# Editing a nanobody against an SCP2 domain-containing protein

The target is an SCP2 domain-containing protein.

Target sequence: MTLQELADRITTNLQNKDVAEGLIDLHLTDMGHVHVDLTKKTAKAADAGLQGPNSYVEISSDNLKKIRDGQLHPAMALMTRKIKVRGDLELVGQVAKLMKS

Starting nanobody, numbered sequentially like the target: QVQLVESGGGSVQAGGSLRLSCAASGQDFGDYVFGWFRQAPGKEREGVAALINPLGLTYYADSVKGRFTVSLDNAKNTVYLQMNSLKPEDTALYYCAALEFIPDPDDPRPKKIYWGQGTQVTVSA

Predicted structure:
Amino acid sequence: MTLQELADRITTNLQNKDVAEGLIDLHLTDMGHVHVDLTKKTAKAADAGLQGPNSYVEISSDNLKKIRDGQLHPAMALMTRKIKVRGDLELVGQVAKLMKS
Amino acid sequence: QVQLVESGGGSVQAGGSLRLSCAASGQDFGDYVFGWFRQAPGKEREGVAALINPLGLTYYADSVKGRFTVSLDNAKNTVYLQMNSLKPEDTALYYCAALEFIPDPDDPRPKKIYWGQGTQVTVSA
Repeated sequence: MTLQELADRITTNLQNKDVAEGLIDLHLTDMGHVHVDLTKKTAKAADAGLQGPNSYVEISSDNLKKIRDGQLHPAMALMTRKIKVRGDLELVGQVAKLMKS
Repeated sequence: QVQLVESGGGSVQAGGSLRLSCAASGQDFGDYVFGWFRQAPGKEREGVAALINPLGLTYYADSVKGRFTVSLDNAKNTVYLQMNSLKPEDTALYYCAALEFIPDPDDPRPKKIYWGQGTQVTVSA
């Protein structure tokens, strides 16, 4: 899956959802960044990190797949440093729940 | 700086119950992830349960789901692990852990994971 395909999936999953406003910089350490704009309900692949995000998330593409597949629990990923989150945690939690379709 | 002190370990027979406590001291415990881990002799350390404090979300390993419950008493700054229907395979050294969330998304420095020294749980057949 390409970074743009991930961004497109996030954009689709945001439609018709009641989520808080804000900006998330999703950094896939092996692929690049996805700039998630919850206010506009869009996500876009980028080579560089987002300026002034409300939340920053750092994860490998393999570990993101494991979370989405149910093989790795988000809380254990945090405790074992397989995911790093800075900023507004509740904002990230809302998006993470939507990614499980 | 956070210090974690576990208590409540001991020996019980299979089918018994124990409640582990993890008293946390230091600064305010606003946004933390708390976890319980265990390590049996000859095995790798495994995650048992976790609590994402600001979200109230809990996670359990499949081997303990339905038998163990993690909880937090904010007034006492204490995390608990209630262990029911204990089995010999639950025998291990149990560790409490805490990870502080960084409120500034632009702060690149990783926060430390704090670990307790462990409390032994022994379940006899």

Every structure here is computed, and every outcome comes from comparing modelled interfaces, not from measurement.

## Trial 1: P105D

What is the verdict on P105D in the binder's CDR3 loop?

Prediction: Strongly detrimental. In the starting design, our reference, P105 rests against target P53, N54, S55 and G87, and its backbone hydrogen-bonds to target R86. With aspartate, the binder has no reliable modelled pose. Proline stiffens a loop and offers a nonpolar ring, and losing either property may be the cause. The reference stays.

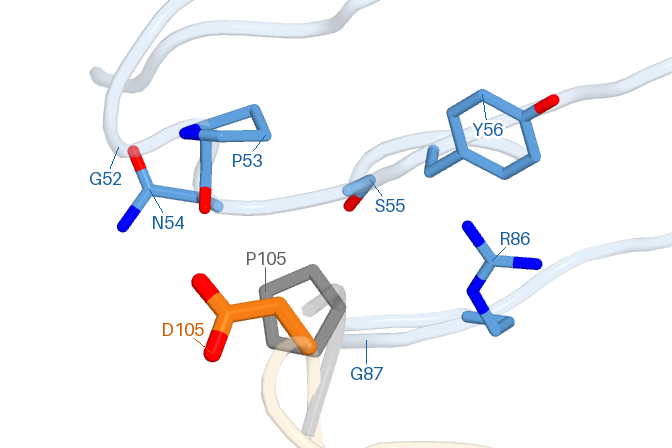
P105D is laid onto the reference pose near target P53, N54, S55, R86 and G87, with the old side chain gray, the new one orange and target residues blue. Each close-up shows one of several predicted models, with close polar atoms joined by dashes; a bond that most other predictions lack is treated as absent in the text.

## Trial 2: G35R, Y59W and I102A

Does the variant with G35R, Y59W and I102A still hold onto the target as well as before?

Prediction: No, it is expected to hold on far less well. In the reference, G35 in CDR1 grazes target M79, Y59 in CDR2 meets target H73, and I102 in CDR3 lies against target R86 while hydrogen-bonding to target G87, backbone to backbone. The variant cannot be placed with confidence. Arginine may crowd the space a glycine leaves, but no single edit can be blamed. None is kept.

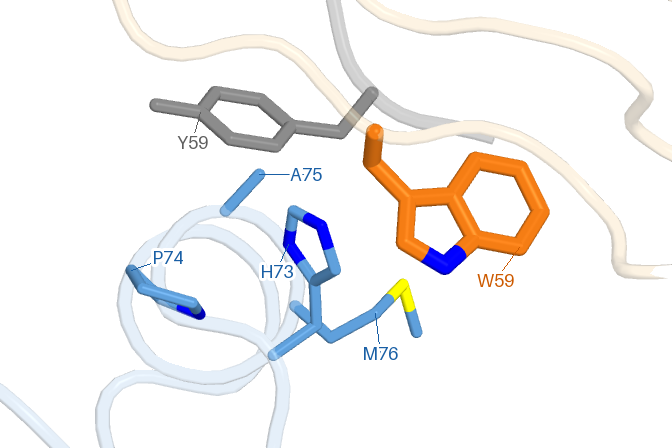
Y59W is shown with target H73, P74, A75 and M76.

## Trial 3: I102V and P105Q

Briefly, what do I102V and P105Q do to binding?

Prediction: They greatly impair modelled binding. Both original CDR3 residues engage target R86 and G87, and no dependable pose emerges once they change. Valine trims one side chain, while glutamine replaces the other's rigid ring with a flexible polar chain. Either could unsettle the loop, and both are dropped.

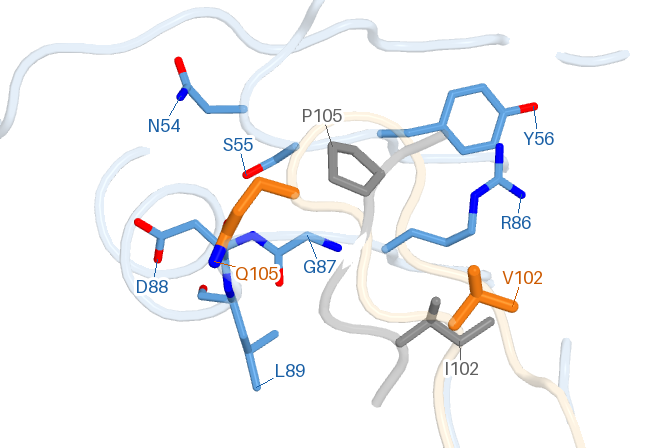
I102V and P105Q are overlaid on the reference pose beside target N54, S55, R86 and G87.

## Trial 4: L99I, I102P and P108R

What is the verdict on L99I, I102P and P108R, all in CDR3?

Prediction: Detrimental, by a wide margin. Binder L99 normally lies against target L78 and M79, binder I102 engages target R86 and G87, and binder P108 has no lasting contact. The variant's placement is too uncertain to show new contacts. Adding a proline while removing another could reshape the loop, but these effects cannot be separated. The reference is unchanged.

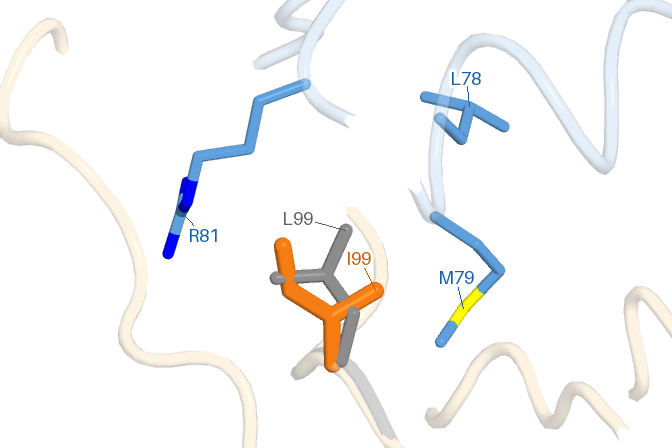
L99I is superimposed on the reference pose with target L78, M79 and R81.

## Trial 5: A98L

Does the A98L variant hold the target as well as the reference does?

Prediction: No, its computed hold is much weaker. A98, at the base of CDR3, only brushes target M79. A larger hydrophobic residue might seem a good partner for methionine, yet leucine leaves no convincing pose. There may simply be too little room, so alanine stays.

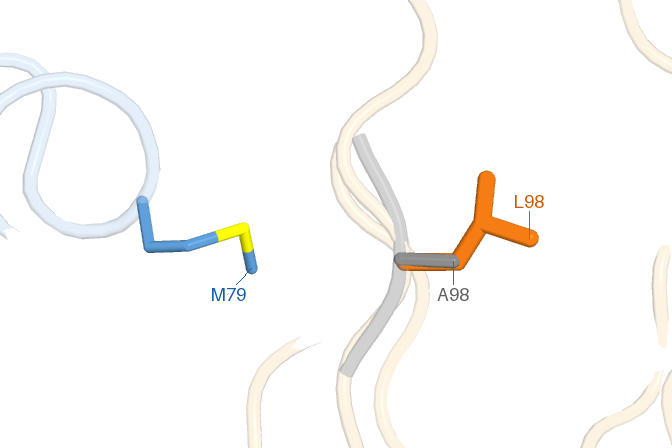
A98L is laid onto the reference pose next to target M79.

## Trial 6: P103S and P105T

In short, how do P103S and P105T affect binding?

Prediction: They impair it in the model. In CDR3, P103 only skims target G87, whereas S103 forms a hydrogen bond with it between backbones. T105 meets target S55 and R86, but lacks the proline's contacts with target P53, N54 and G87 and its hydrogen bond to R86. Binder P54 also loses target L89. These losses seem to outweigh the new bond, and neither edit is kept.

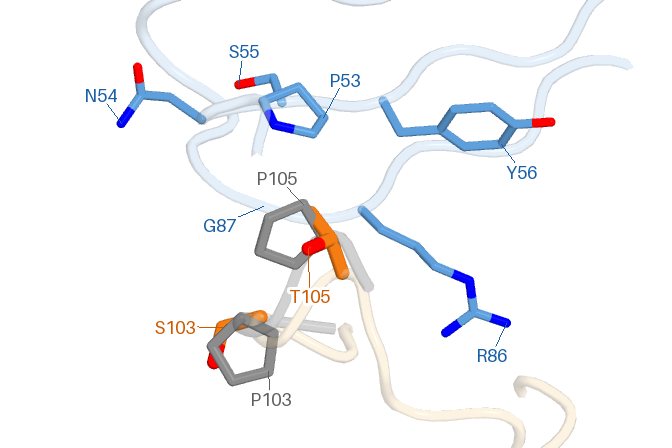
P103S and P105T appear with target P53, N54, S55, R86 and G87.

## Trial 7: L55M and P103M

How should we judge L55M with P103M?

Prediction: Severely detrimental. L55 in CDR2 sits against E90 and G93 on a target helix, while P103 in CDR3 lightly touches target G87. The methionine variant has no trustworthy pose. Leucine's branched shape or proline's stiffness may matter, but this pair cannot tell us which. We keep the reference.

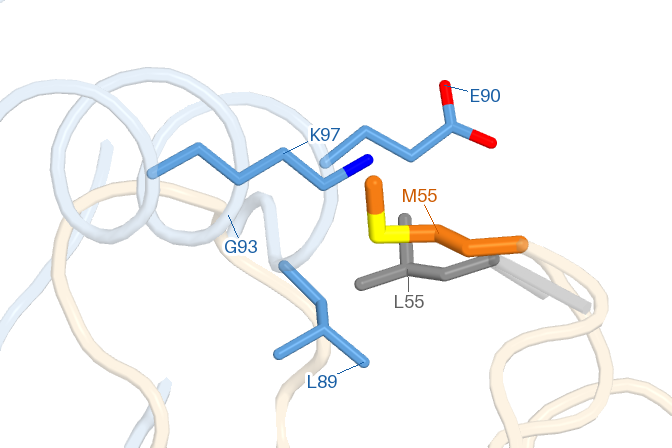
L55M is overlaid on the reference pose near target L89, E90, G93 and K97.

## Trial 8: T58E and K111L

With T58E and K111L, does the binder hold on as well as before?

Prediction: Yes, and it is expected to hold even better. In CDR2, T58 has no stable contact, and E58 just reaches target H73. In CDR3, L111 retains the lysine's backbone hydrogen bond to target R81 and adds packing against target K84. Removing a positive charge beside these basic residues plausibly helps, though neither edit is tested alone.

Elsewhere, binder I52 gains target L78, and a backbone hydrogen bond to target R86 now comes from binder R109 instead of P105. Both edits enter the new reference.

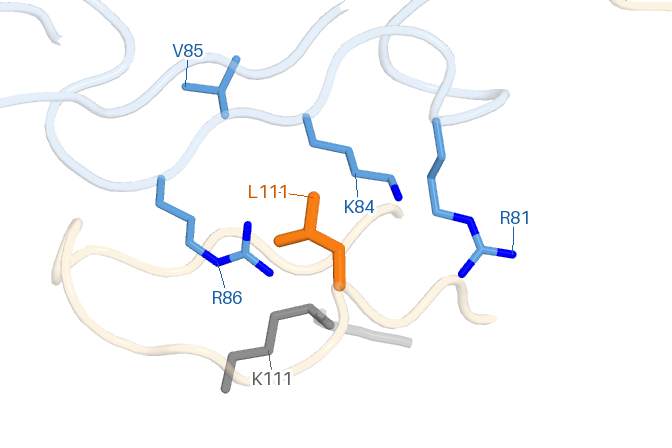
K111L is shown beside target R81, K84, V85 and R86.

## Trial 9: F34V

Briefly, what does F34V do to binding?

Prediction: It has essentially no computed effect. Phenylalanine and valine alike make only glancing contact with target M79, which suggests that this CDR1 side chain contributes little to the interface. The reference retains F34.

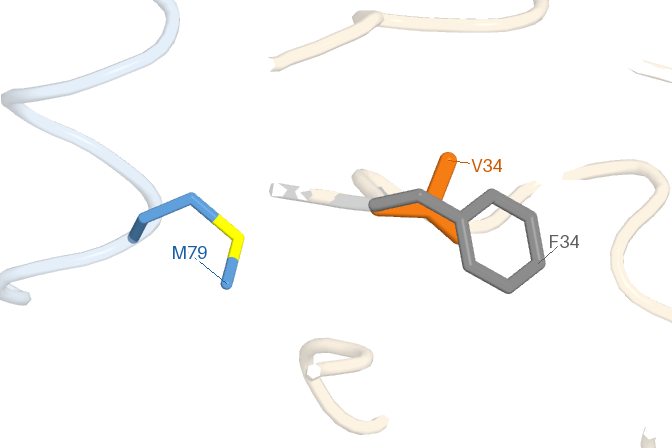
F34V appears with target M79.

## Trial 10: D31R

What is the verdict on D31R?

Prediction: Beneficial. Neither aspartate nor arginine at this CDR1 position touches the target consistently, so direct contacts do not explain the gain. Elsewhere, binder I52, L57 and L111 pick up target M79, A75 and R86, respectively, while binder V33 loses target M79. The charge reversal may act indirectly. D31R is carried forward.

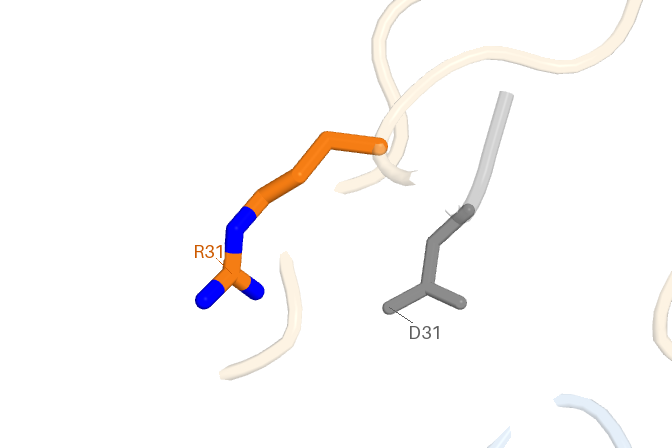
D31R is shown with the old binder laid onto the new pose and no target residue close enough to draw.

## Trial 11: I102P

Does the I102P variant keep as good a hold on the target?

Prediction: No, its modelled hold is weaker. Like isoleucine, P102 lies against target R86 and hydrogen-bonds to the backbone of target G87, presumably through its carbonyl, since proline has no backbone NH.

The differences lie farther away. Binder I52, L57 and L99 lose target M79, A75 and R81, respectively, while binder V33 gains M79 and binder F101 gains target L78. Proline may shift how this binder sits, though the contacts give no clear cause. The reference stands.

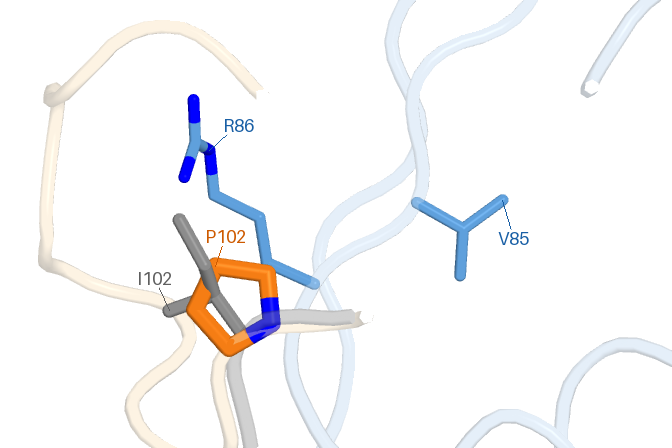
I102P is shown against target V85 and R86.

## Trial 12: Y59V, I102L and L111I

In brief, what happens to binding with Y59V, I102L and L111I?

Prediction: It is expected to suffer greatly. In the reference, binder Y59 meets target H73 and M76, binder I102 engages target R86 and G87, and binder L111 reaches target R81, K84 and R86. No reliable arrangement is found for the variant. Valine may be too short to replace tyrosine, or the altered branching in CDR3 may fit poorly. All are discarded.

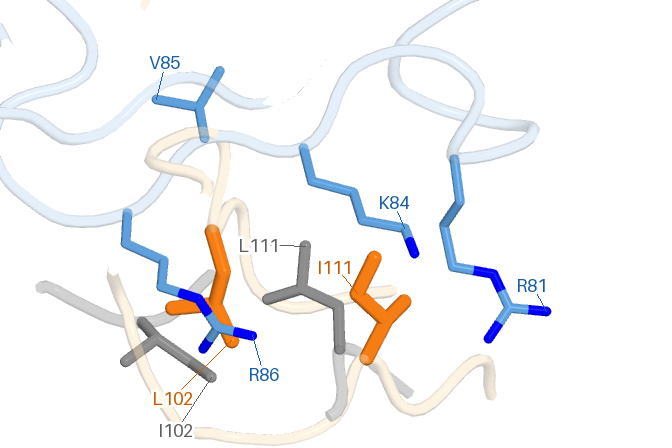
L111I and I102L are laid onto the reference pose with target R81, K84, V85 and R86.

## Trial 13: F101I

What verdict does F101I receive?

Prediction: Beneficial. This CDR3 position contacts target L89 both before and after the edit, while binder L111 loses its packing against target R86. The contacts alone do not account for the improvement, although a smaller aliphatic side chain may fit more comfortably beside the target's leucine. F101I joins the reference.

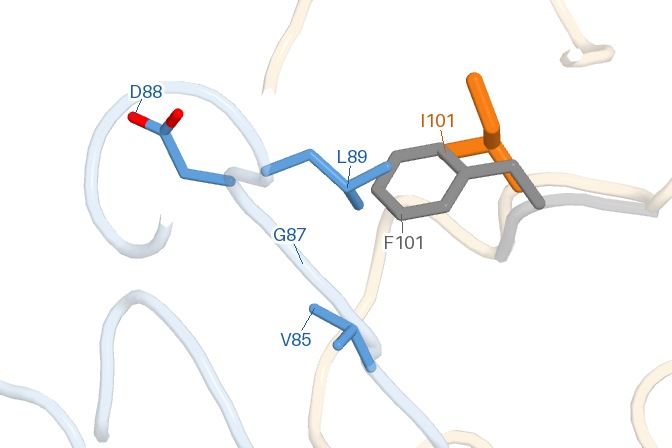
F101I appears near target V85, G87, D88 and L89.

## Trial 14: Y59S and D107K

Does the binder hold on just as well with Y59S and D107K?

Prediction: No, it holds less well in the model. S59 retains the tyrosine's contacts with target H73, A75 and M76, and adds hydrogen bonds to the backbone of A75 and M76. In CDR3, however, the backbone hydrogen bond from D107 to target R86 gives way to a faint touch from K107.

Nearby packing also shifts, with gains for binder V33 and A50 and losses for binder F37, I52 and L99. Placing lysine near arginine may be costly, as may removing the aromatic ring. Neither edit is retained.

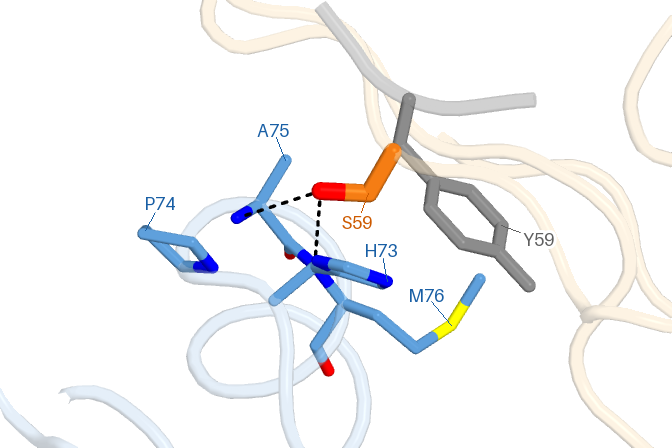
Y59S is shown beside target H73, P74, A75 and M76.

## Trial 15: P54S, L99V and I102P

Briefly, how does binding respond to P54S, L99V and I102P?

Prediction: Computed binding improves. In CDR2, position 54 trades target L89 for E90, a reasonable neighbor for polar serine. In CDR3, V99 keeps target M79 but gives up L78 and R81, while P102 preserves the contacts with target R86 and G87. Binder V33 replaces I52 against target M79, binder A50 gains target A75, and the backbone of binder E58 hydrogen-bonds to target H73.

I102P is unfavorable alone in trial 11, so its effect may depend on its surroundings, which now include binder I101, or the accompanying edits may outweigh its cost. All three enter the reference.

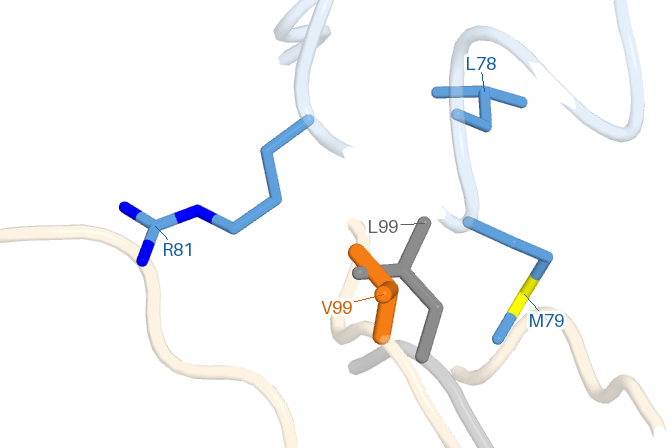
L99V appears with target L78, M79 and R81.

## Trial 16: P110V

What is the verdict on P110V?

Prediction: Neutral. P110 in CDR3 only grazes target R86, and V110 has no persistent contact. Binder I113 meanwhile exchanges target M79 for T80. This proline seems peripheral to the interface, and the reference keeps it.

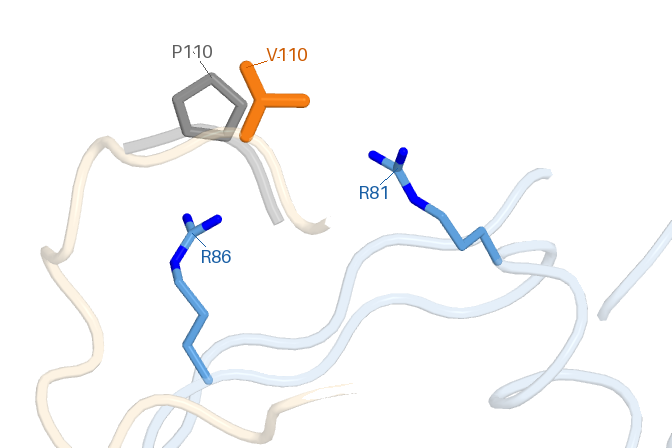
P110V is shown with target R81 and R86.

## The design with D31R, P54S, T58E, L99V, F101I, I102P and K111L

The best design overall comes from trial 15. It has a confidently modelled interface and is predicted to bind far better than the start.

Final sequence: QVQLVESGGGSVQAGGSLRLSCAASGQDFGRYVFGWFRQAPGKEREGVAALINSLGLEYYADSVKGRFTVSLDNAKNTVYLQMNSLKPEDTALYYCAAVEIPPDPDDPRPLKIYWGQGTQVTVSA

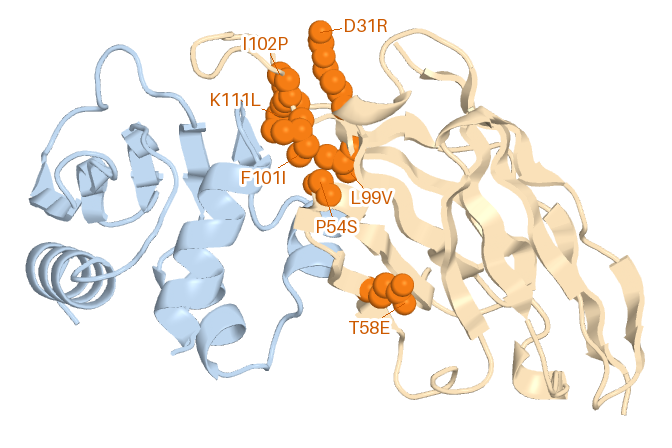
The whole final complex is shown with the target pale blue, the binder pale orange and side chains that differ from the start as orange spheres.

## What does this target want from a binder?

The predictions favor nonpolar cover for the target helix bearing A75, M76, L78 and M79, supplied by binder V33, A50, I52, V99 and I113 and the aromatic F37 and Y59. Around target L89 and E90, they favor aliphatic L55 and I101 on the binder and accept a small polar S54.

Along the target's basic stretch of R81, K84 and R86, the favored design makes backbone hydrogen bonds from binder D107, R109 and L111, with leucine adding uncharged packing. Binder position 102 bonds to the backbone of target G87, using isoleucine or, in a suitable context, proline. Binder P105 fits against target P53 through S55, and arginine is favored over aspartate at binder position 31 despite making no steady contact.

The predictions argue against enlarging binder A98 to leucine and against replacing binder P105. More tentatively, since these edits come only in combinations, they discourage a bulky residue at binder position 35, lysine at 107, and substitutions of binder L55, Y59 or P103.